Designing a minibinder for a DUF2344 domain-containing protein

The target is a DUF2344 domain-containing protein from a Deltaproteobacteria bacterium.

Target sequence: MYLRFELEGDLHRTLEFIPLAVRRKLDLAGLKLSLKAWTAMTRAERLAVCHLPVDGAGDLEVYREALAGFAERAGHPAGPLEGGPLDASAWSGARIPENVAARAPNLSAAQWSALPEDARYVLFRLAEPRRGPEKLDAALRELRLAQPPP

Starting binder sequence: MTPEEKERRMKELEAELEKIDRQEATARKAAIKAGLSFEKLFAVILHPMERYDVVYREYFDVKAA

Predicted complex (target, then binder):
């Protein structure tokens, strides 16, 4: 199963936009996928890129092959991500990323370290400087994190 | 639907989603071990993914009810 948040609404039923779980996989694969490519892909192809893993040996190579084939068939080839694949250490280390800590000051290191890596990615992504706080706050509530002290 | 019926149905659907996920992972790992091309790998995971999609849409509707 792949990570889904209630803050995404009905996205995982409609697949109208690129889910956060796919955004993580694209970043790790070092690929940029346009919304035009996503929309032109079949539902089965969109489901495949949601479900295909990226964490085991050879998984990234399979994921890159899938995306390259699907996006090319759709008429909107996937391009390389600027700066190459992201390293998961940006969000999966023991330290809370600076952007997350700034916007969730009550989040403890213990709470952070207990999260699955993909949940940490979502918090990292939603804490980007140009985003408002609403989705980050919703994600923290869904994960039952960062409760204010009594 | 009563709250008890909703909870029971959600648990049933969650169990089915987990089962389908295991079936997909098994088929995919076997295809990789056999050295199948991506086209053949996609073909073997297609049915489990489509079943997952159907069950997930029911799960979403039950949860929202």
């Amino acid at each position: 199963m792949y990570l889904r948040f209630e803050l995404e609404g009905d996205l995982h039923r409609t697949l109208e936009f690129i889910p956060l779980a796919v955004r993580r996989k694209l970043d790790l694969a070092g690929l940029k996928l346009s919304l035009k490519a996503w929309t032109a892909m079949t539902r089965a192809e969109r489901l495949a890129v949601c479900h295909l893993p990226v964490d085991g040996a050879g998984d990234l190579e399979v994921y890159r092959e899938a995306l390259a084939g699907f996006a090319e068939r759709a008429g909107h080839p996937a391009g390389p991500l600027e700066g190459g694949p992201l390293d998961a250490s940006a969000w999966s280390g023991a330290r809370i990323p600076e952007n997350v800590a700034a916007r969730a000051p009550n989040l403890s290191a213990a709470q952070w370290s207990a999260l699955p890596e993909d949940a940490r990615y979502v918090l990292f992504r939603l804490a980007e400087p140009r985003r408002g706080p609403e989705k980050l706050d919703a994600a923290l509530r869904e994960l039952r994190l960062a409760q204010p002290p009594p | 639907m009563t709250p008890e019926e909703k909870e029971r149905r959600m648990k049933e659907l969650e169990a089915e989603l987990e089962k389908i996920d295991r079936q997909e992972a098994t088929a995919r790992k076997a295809a990789i071990k056999a050295g199948l091309s991506f086209e053949k790998l996609f073909a073997v995971i297609l049915h489990p993914m489509e079943r997952y999609d159907v069950v997930y849409r029911e799960y979403f509707d039950v949860k929202a009810a």

None of these binders has been made or tested, so every structure and outcome here is a prediction.

What does F38Y, in the binder's second helix, do to affinity? Predicted affinity decreases compared with the parent, meaning the best design so far. F38 rests against the target's V62, E65, A66 and F70. Tyrosine keeps E65 and A66 and reaches G69, but loses V62 and F70. The added hydroxyl probably suits this largely nonpolar patch poorly, and the starting design remains the parent.

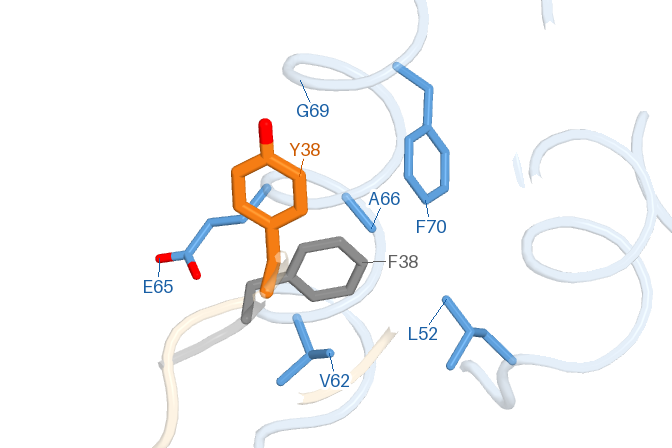
F38Y near the target's V62, E65, A66 and F70, with the old side chain gray, the new one orange and target residues blue. Each close-up shows one of several predicted models, with close polar atoms joined by dashes; a bond that most other predictions lack is treated as absent in the text.

Does M49Q, further along that helix, improve affinity? No, predicted affinity drops sharply. Methionine lies against the target's L47, A48 and H51, whereas glutamine only grazes M1 and H51, and the binder shifts position. The two side chains are similar in length, which suggests that this spot needs methionine's greasy character. M49 stays.

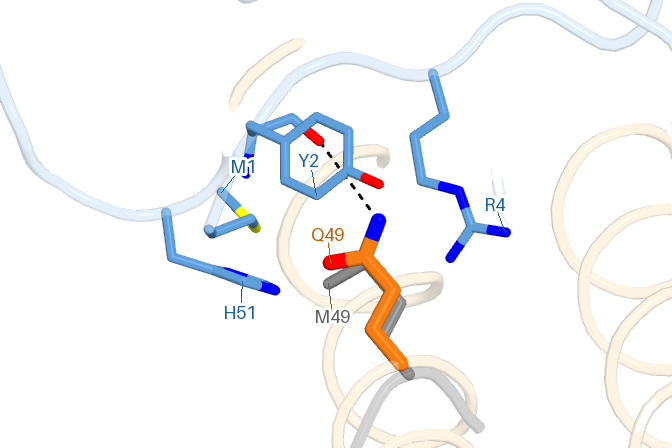
M49Q with the target's M1, Y2, R4 and H51, the old binder overlaid on the new pose.

Do R28I, I45R and R57H together strengthen the binder's hold? No, modelled binding gets much weaker, and the mutant cannot be placed reliably on the target. In the parent, R28 in the first helix touches the target's P53, while I45 and R57 in the second touch its L52 and R13. Putting a charge against leucine could be costly, but the blame cannot be divided from this mutant alone.

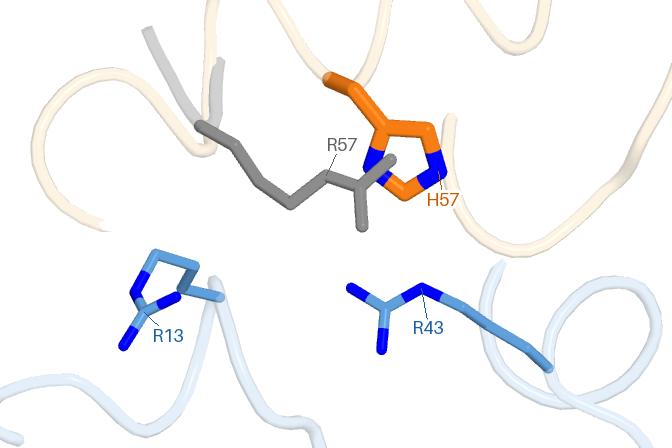
R57H beside the target's R13 and R43, overlaid on the parent's pose.

Is the combination of E18Y, L41F and D53N favourable? No, it is predicted to be highly unfavourable, with no dependable binding position. The binder's E18 has no lasting target contact, and its L41 only brushes the target's L52. Its D53, however, forms a salt bridge with the target's R43 and leans on L47. Neutral asparagine cannot supply that charge pairing, though either new aromatic ring might also contribute. None of these is kept.

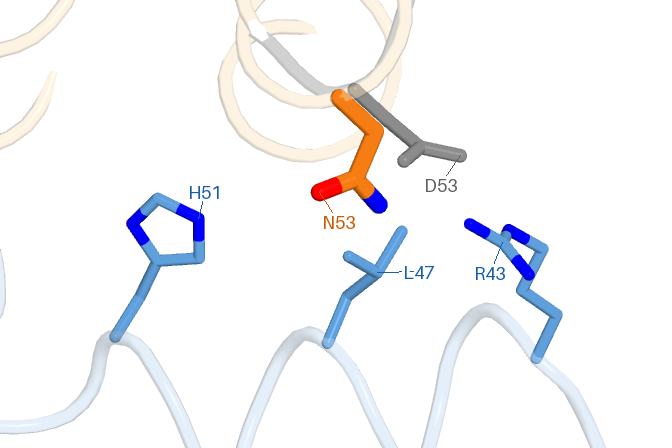
D53N with the target's R43, L47 and H51, overlaid on the parent's pose.

Does R57P push affinity up or down? Far down, in the prediction, and the complex becomes uncertain. The binder's R57 lies against the target's R13 and uncomfortably near the positive R43. Proline removes the like charge, but it also lacks the backbone NH that a helix relies on, so it may distort the main binding helix. The parent stands.

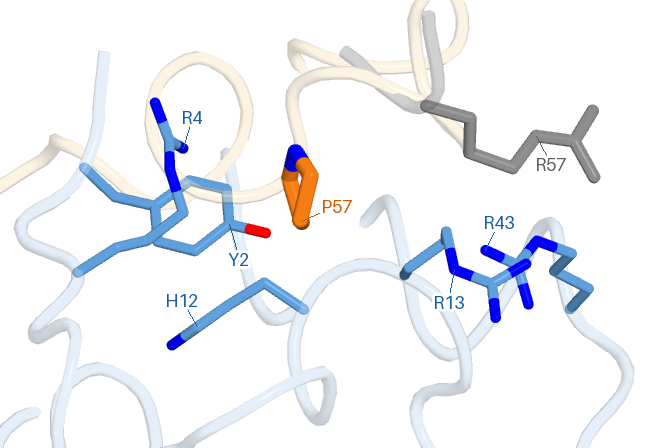
R57P near the target's R4, H12, R13 and R43, overlaid on the parent's pose.

How does the trio E18L, F42H and Y56R look for binding? Very poor: computed binding deteriorates, and no convincing arrangement emerges. E18 is off the interface, but the binder's F42 covers the target's A44, E45, A48 and F70, and its Y56 meets R4, H12 and R13. Histidine makes the first site more polar, and arginine brings positive charge to an already positive second site. Either could hurt, and all three mutations are dropped.

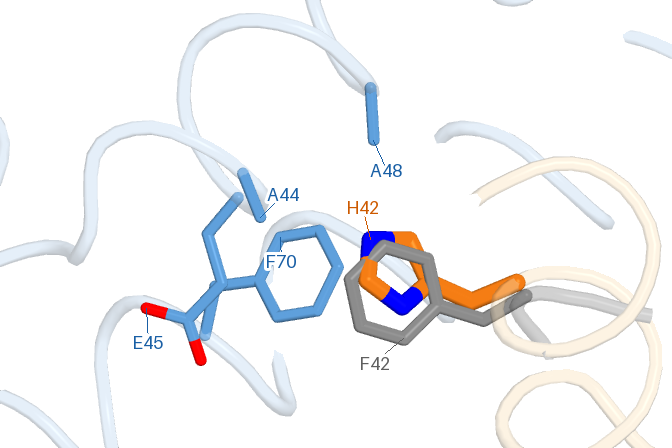
F42H among the target's A44, E45, A48 and F70, overlaid on the parent's pose.

What effect does Y59W have on affinity? Predicted affinity increases. Neither tyrosine nor tryptophan at this second-helix position makes a persistent contact with the target, so the contacts do not explain the gain. The Y59W mutant becomes the parent.

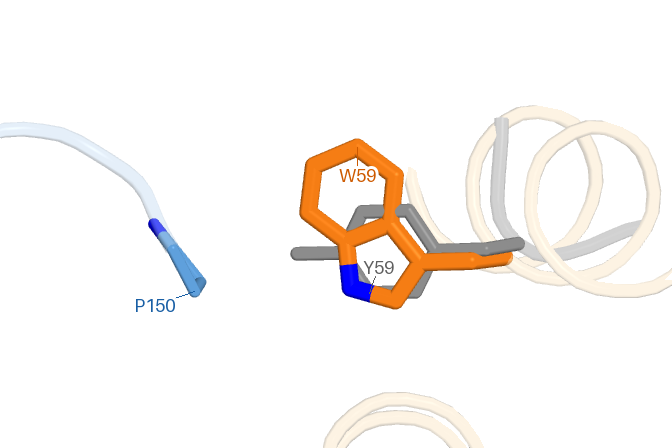
Y59W shown with the target's P150.

Do E18D, D53S and R57F improve on this new parent? No, predicted affinity falls steeply, and the binder finds no trustworthy placement. Its E18 only skims the target's M1. Serine at 53 cannot form the salt bridge to the target's R43, and phenylalanine at 57 puts a bulky nonpolar ring where arginine met the target's R13. Their separate costs are unknown, and the parent is unchanged.

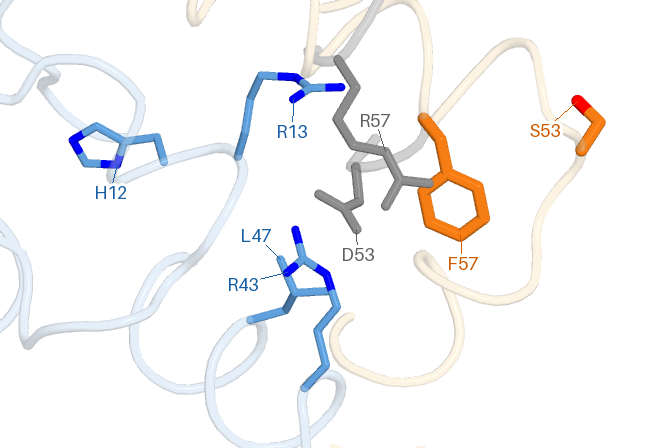
D53S and R57F with the target's H12, R13, R43 and L47, overlaid on the parent's pose.

Do E14A, L41A and F60M tighten the binder's grip? No, binding is expected to be far weaker, with the complex poorly defined. The binder's E14 makes no regular target contact, L41 lightly touches the target's L52 and V62, and F60 lies across G9, D10 and R13. Shrinking the leucine and giving up the flat ring may both reduce packing. The mutant is set aside.

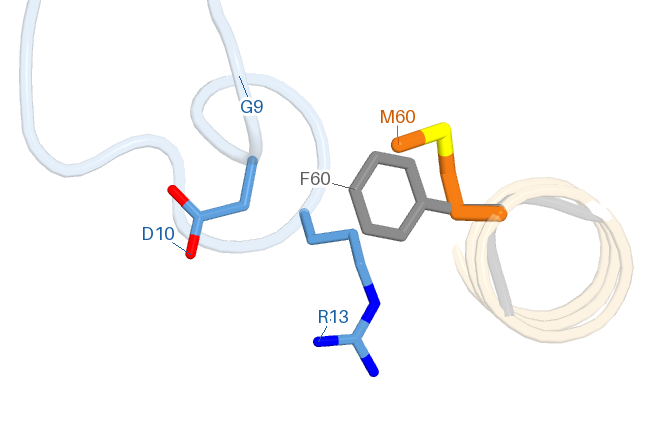
F60M near the target's G9, D10 and R13, overlaid on the parent's pose.

Is R57H favourable on its own? No, it is strongly unfavourable in the model, again leaving the binder's position unclear. This mutation alone could therefore account for the earlier result with R28I and I45R. Histidine is mostly neutral, so simply removing the positive charge near the target's R43 is evidently not enough. Its short, rigid side chain may fit badly beside the target's R13. R57 is retained.

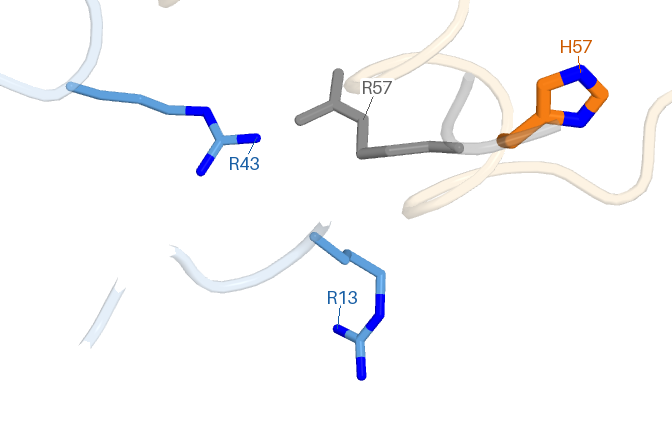
R57H with the target's R13 and R43.

Which way do R28S, Y52S and F60W move affinity? Predicted affinity goes down a long way. Serine at 28 hardly reaches the target's P53. Serine at 52 keeps tyrosine's hydrogen bond to the target's R4 but loses its packing against M1, R4 and H51, while W60 touches the same residues as F60. Elsewhere, the binder's E24 gains a hydrogen bond to the target's H51, but its F38 and F42 lose some contacts. Lost packing is a plausible cause, though no single mutation is isolated, and none is kept.

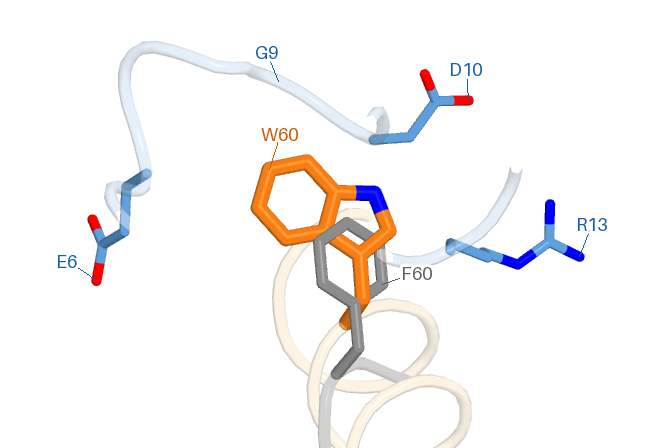
F60W beside the target's E6, G9, D10 and R13.

How does R57Q look for binding? Promising: modelled binding improves. Glutamine removes the like charge near the target's R43 and forms a hydrogen bond to the backbone of its R13. Being neutral, flexible and comfortable in a helix, it may relieve repulsion without the problems of histidine or proline. Other contacts rearrange too, with the binder's R28 gaining the target's L52, F42 gaining E65 and A66, and F38 losing L52 and A66. This mutant, carrying Y59W and R57Q, is the new parent.

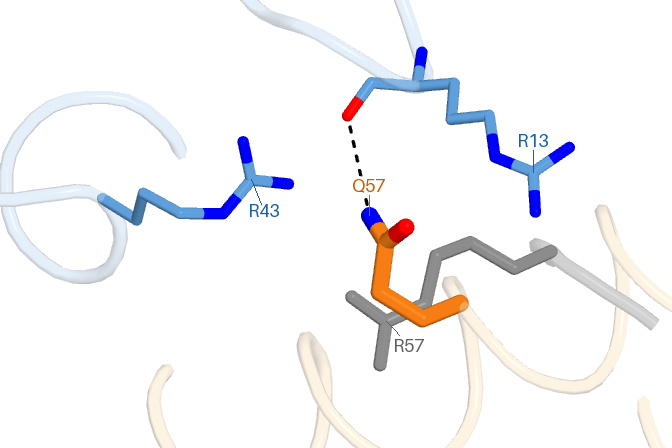
R57Q with the target's R13 and R43.

How does I32V, in the first helix, affect affinity? It has no discernible effect on predicted affinity. Isoleucine and valine both just brush the target's V62, so trimming a methyl group probably matters little here. The binder's F42 picks up the target's G69 without evident benefit, and the parent keeps I32.

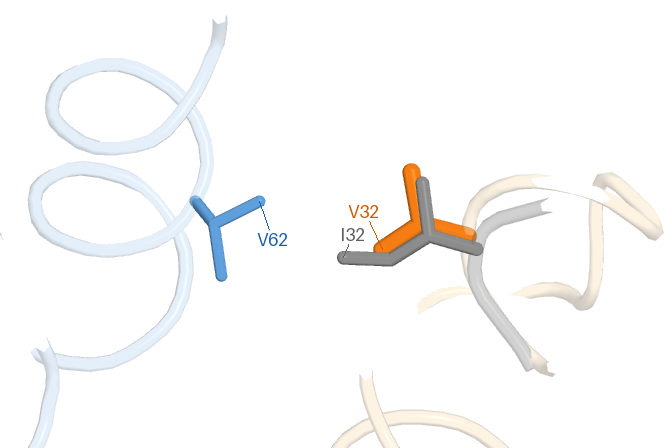
I32V next to the target's V62.

Does R28E improve affinity? No, computed affinity drops substantially. Arginine lies along the target's L52 and P53, while glutamate reaches only P53. The binder shifts, its F42 leaving the target's E65 and A66 and its L46 leaving A44, and new contacts from its E24 and F38 do not compensate. Arginine's long side chain may be serving as a packing surface, though the charge reversal could matter too. R28 stays.

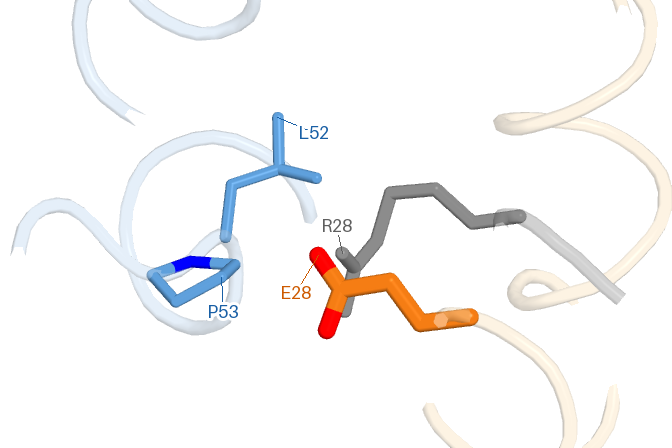
R28E with the target's L52 and P53.

Do F38R, I45G and Y56L make the binder hold on more firmly? No, predicted binding is much weaker, and no reliable complex forms. In this parent, F38 touches the target's E65, I45 touches L52, and Y56 hydrogen bonds to Y2 and R4 while resting on R4, H12 and L47. Arginine might in principle pair with E65, but glycine removes a side chain and tends to loosen helices, and leucine cannot make tyrosine's hydrogen bonds. The set is discarded.

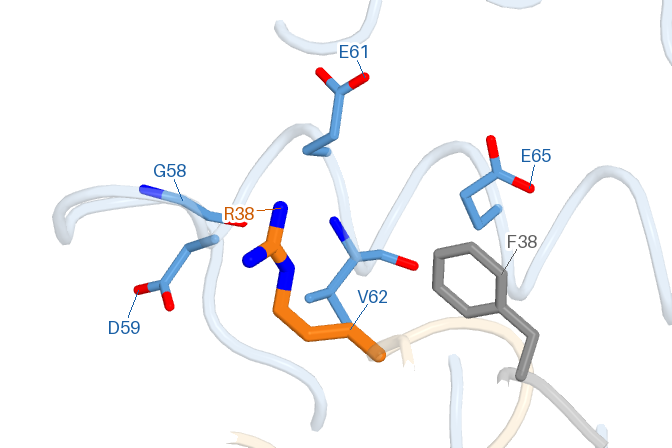
F38R near the target's E61, V62 and E65, overlaid on the parent's pose.

Are D53L, F60Y and D61G a favourable set? No, the prediction is highly unfavourable, with no clear docking position. The binder's D53 and D61 form salt bridges with the target's R43 and R13, and neither replacement can do so. Tyrosine also adds a hydroxyl where F60 meets the target's H12 and R13. Losing negative charge along this positive surface is a likely contributor, and the parent carries on.

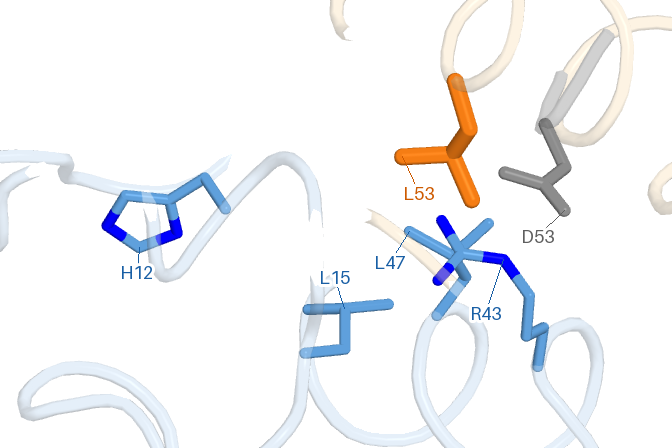
D53L with the target's H12, L15, R43 and L47, overlaid on the parent's pose.

Do D21L, P48Y and R51K send affinity up or down? Up, according to the prediction. In the first helix, leucine trades aspartate's hydrogen bond to the backbone of the target's M1 for packing against M1 and H51. The binder's positions 48 and 51 make no lasting target contact before or after, although replacing a proline could steady the second helix. Its Y56 gains a hydrogen bond to the backbone of the target's H12 and stops packing against R4, while Q57 and D61 lose their bonds to R13. The gain belongs to the three mutations jointly, and all are kept.

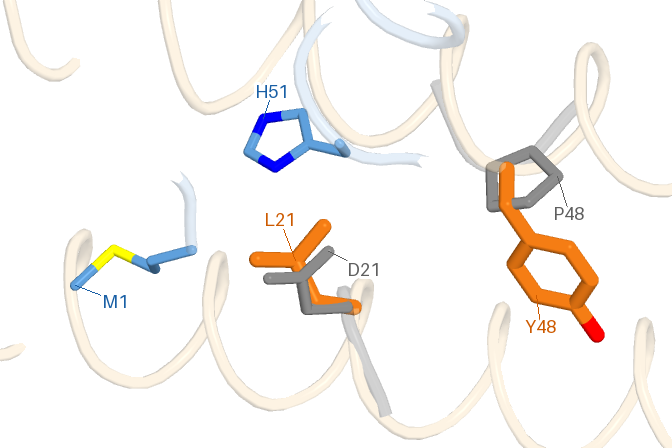
D21L and P48Y with the target's M1 and H51.

That mutant is the best design overall. With D21L, P48Y, R51K, R57Q and Y59W, it is predicted to bind far better than the starting design, and its modelled interface is well defined.

Final binder sequence: MTPEEKERRMKELEAELEKILRQEATARKAAIKAGLSFEKLFAVILHYMEKYDVVYQEWFDVKAA

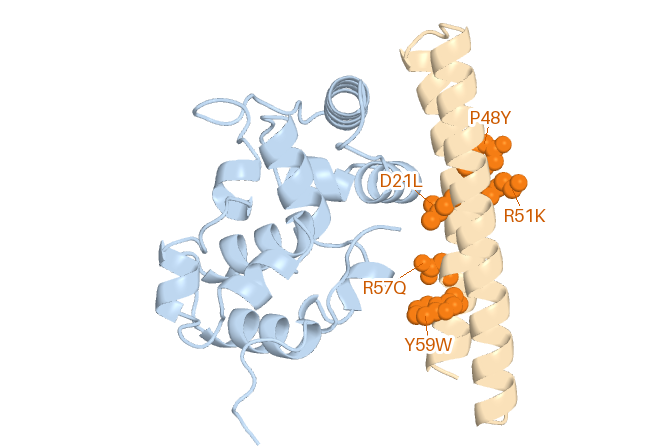
The final complex, with the target pale blue, the binder pale orange and side chains that differ from the start as orange spheres.

The predictions favor a binder whose second helix presents a long, mostly nonpolar face. F38, L41, F42 and L46 cover the target's A44, E45, V62, E65, A66 and F70, I45 meets its L52, and M49 sits against A44, L47, A48 and H51. Single mutations support phenylalanine over tyrosine at 38 and methionine over glutamine at 49. From the first helix, the long R28 lies on the target's L52 and P53, and the nonpolar L21 on M1 and H51.

Toward the target's positive end, the predictions favor aromatic rings and an acid. The binder's Y52 packs and hydrogen bonds at the target's H51, Y56 hydrogen bonds to R4 and the H12 backbone, F60 rests on H12 and R13, and D53 pairs with R43. These four were only changed alongside other residues, so their individual importance is inferred. Glutamine is preferred at binder position 57, even though its hydrogen bond does not persist, and tryptophan at 59 for reasons the contacts leave open. The changes to avoid are proline or histidine at 57, glutamate at 28, added polarity on the nonpolar face and, less certainly, loss of the negative charge at 53.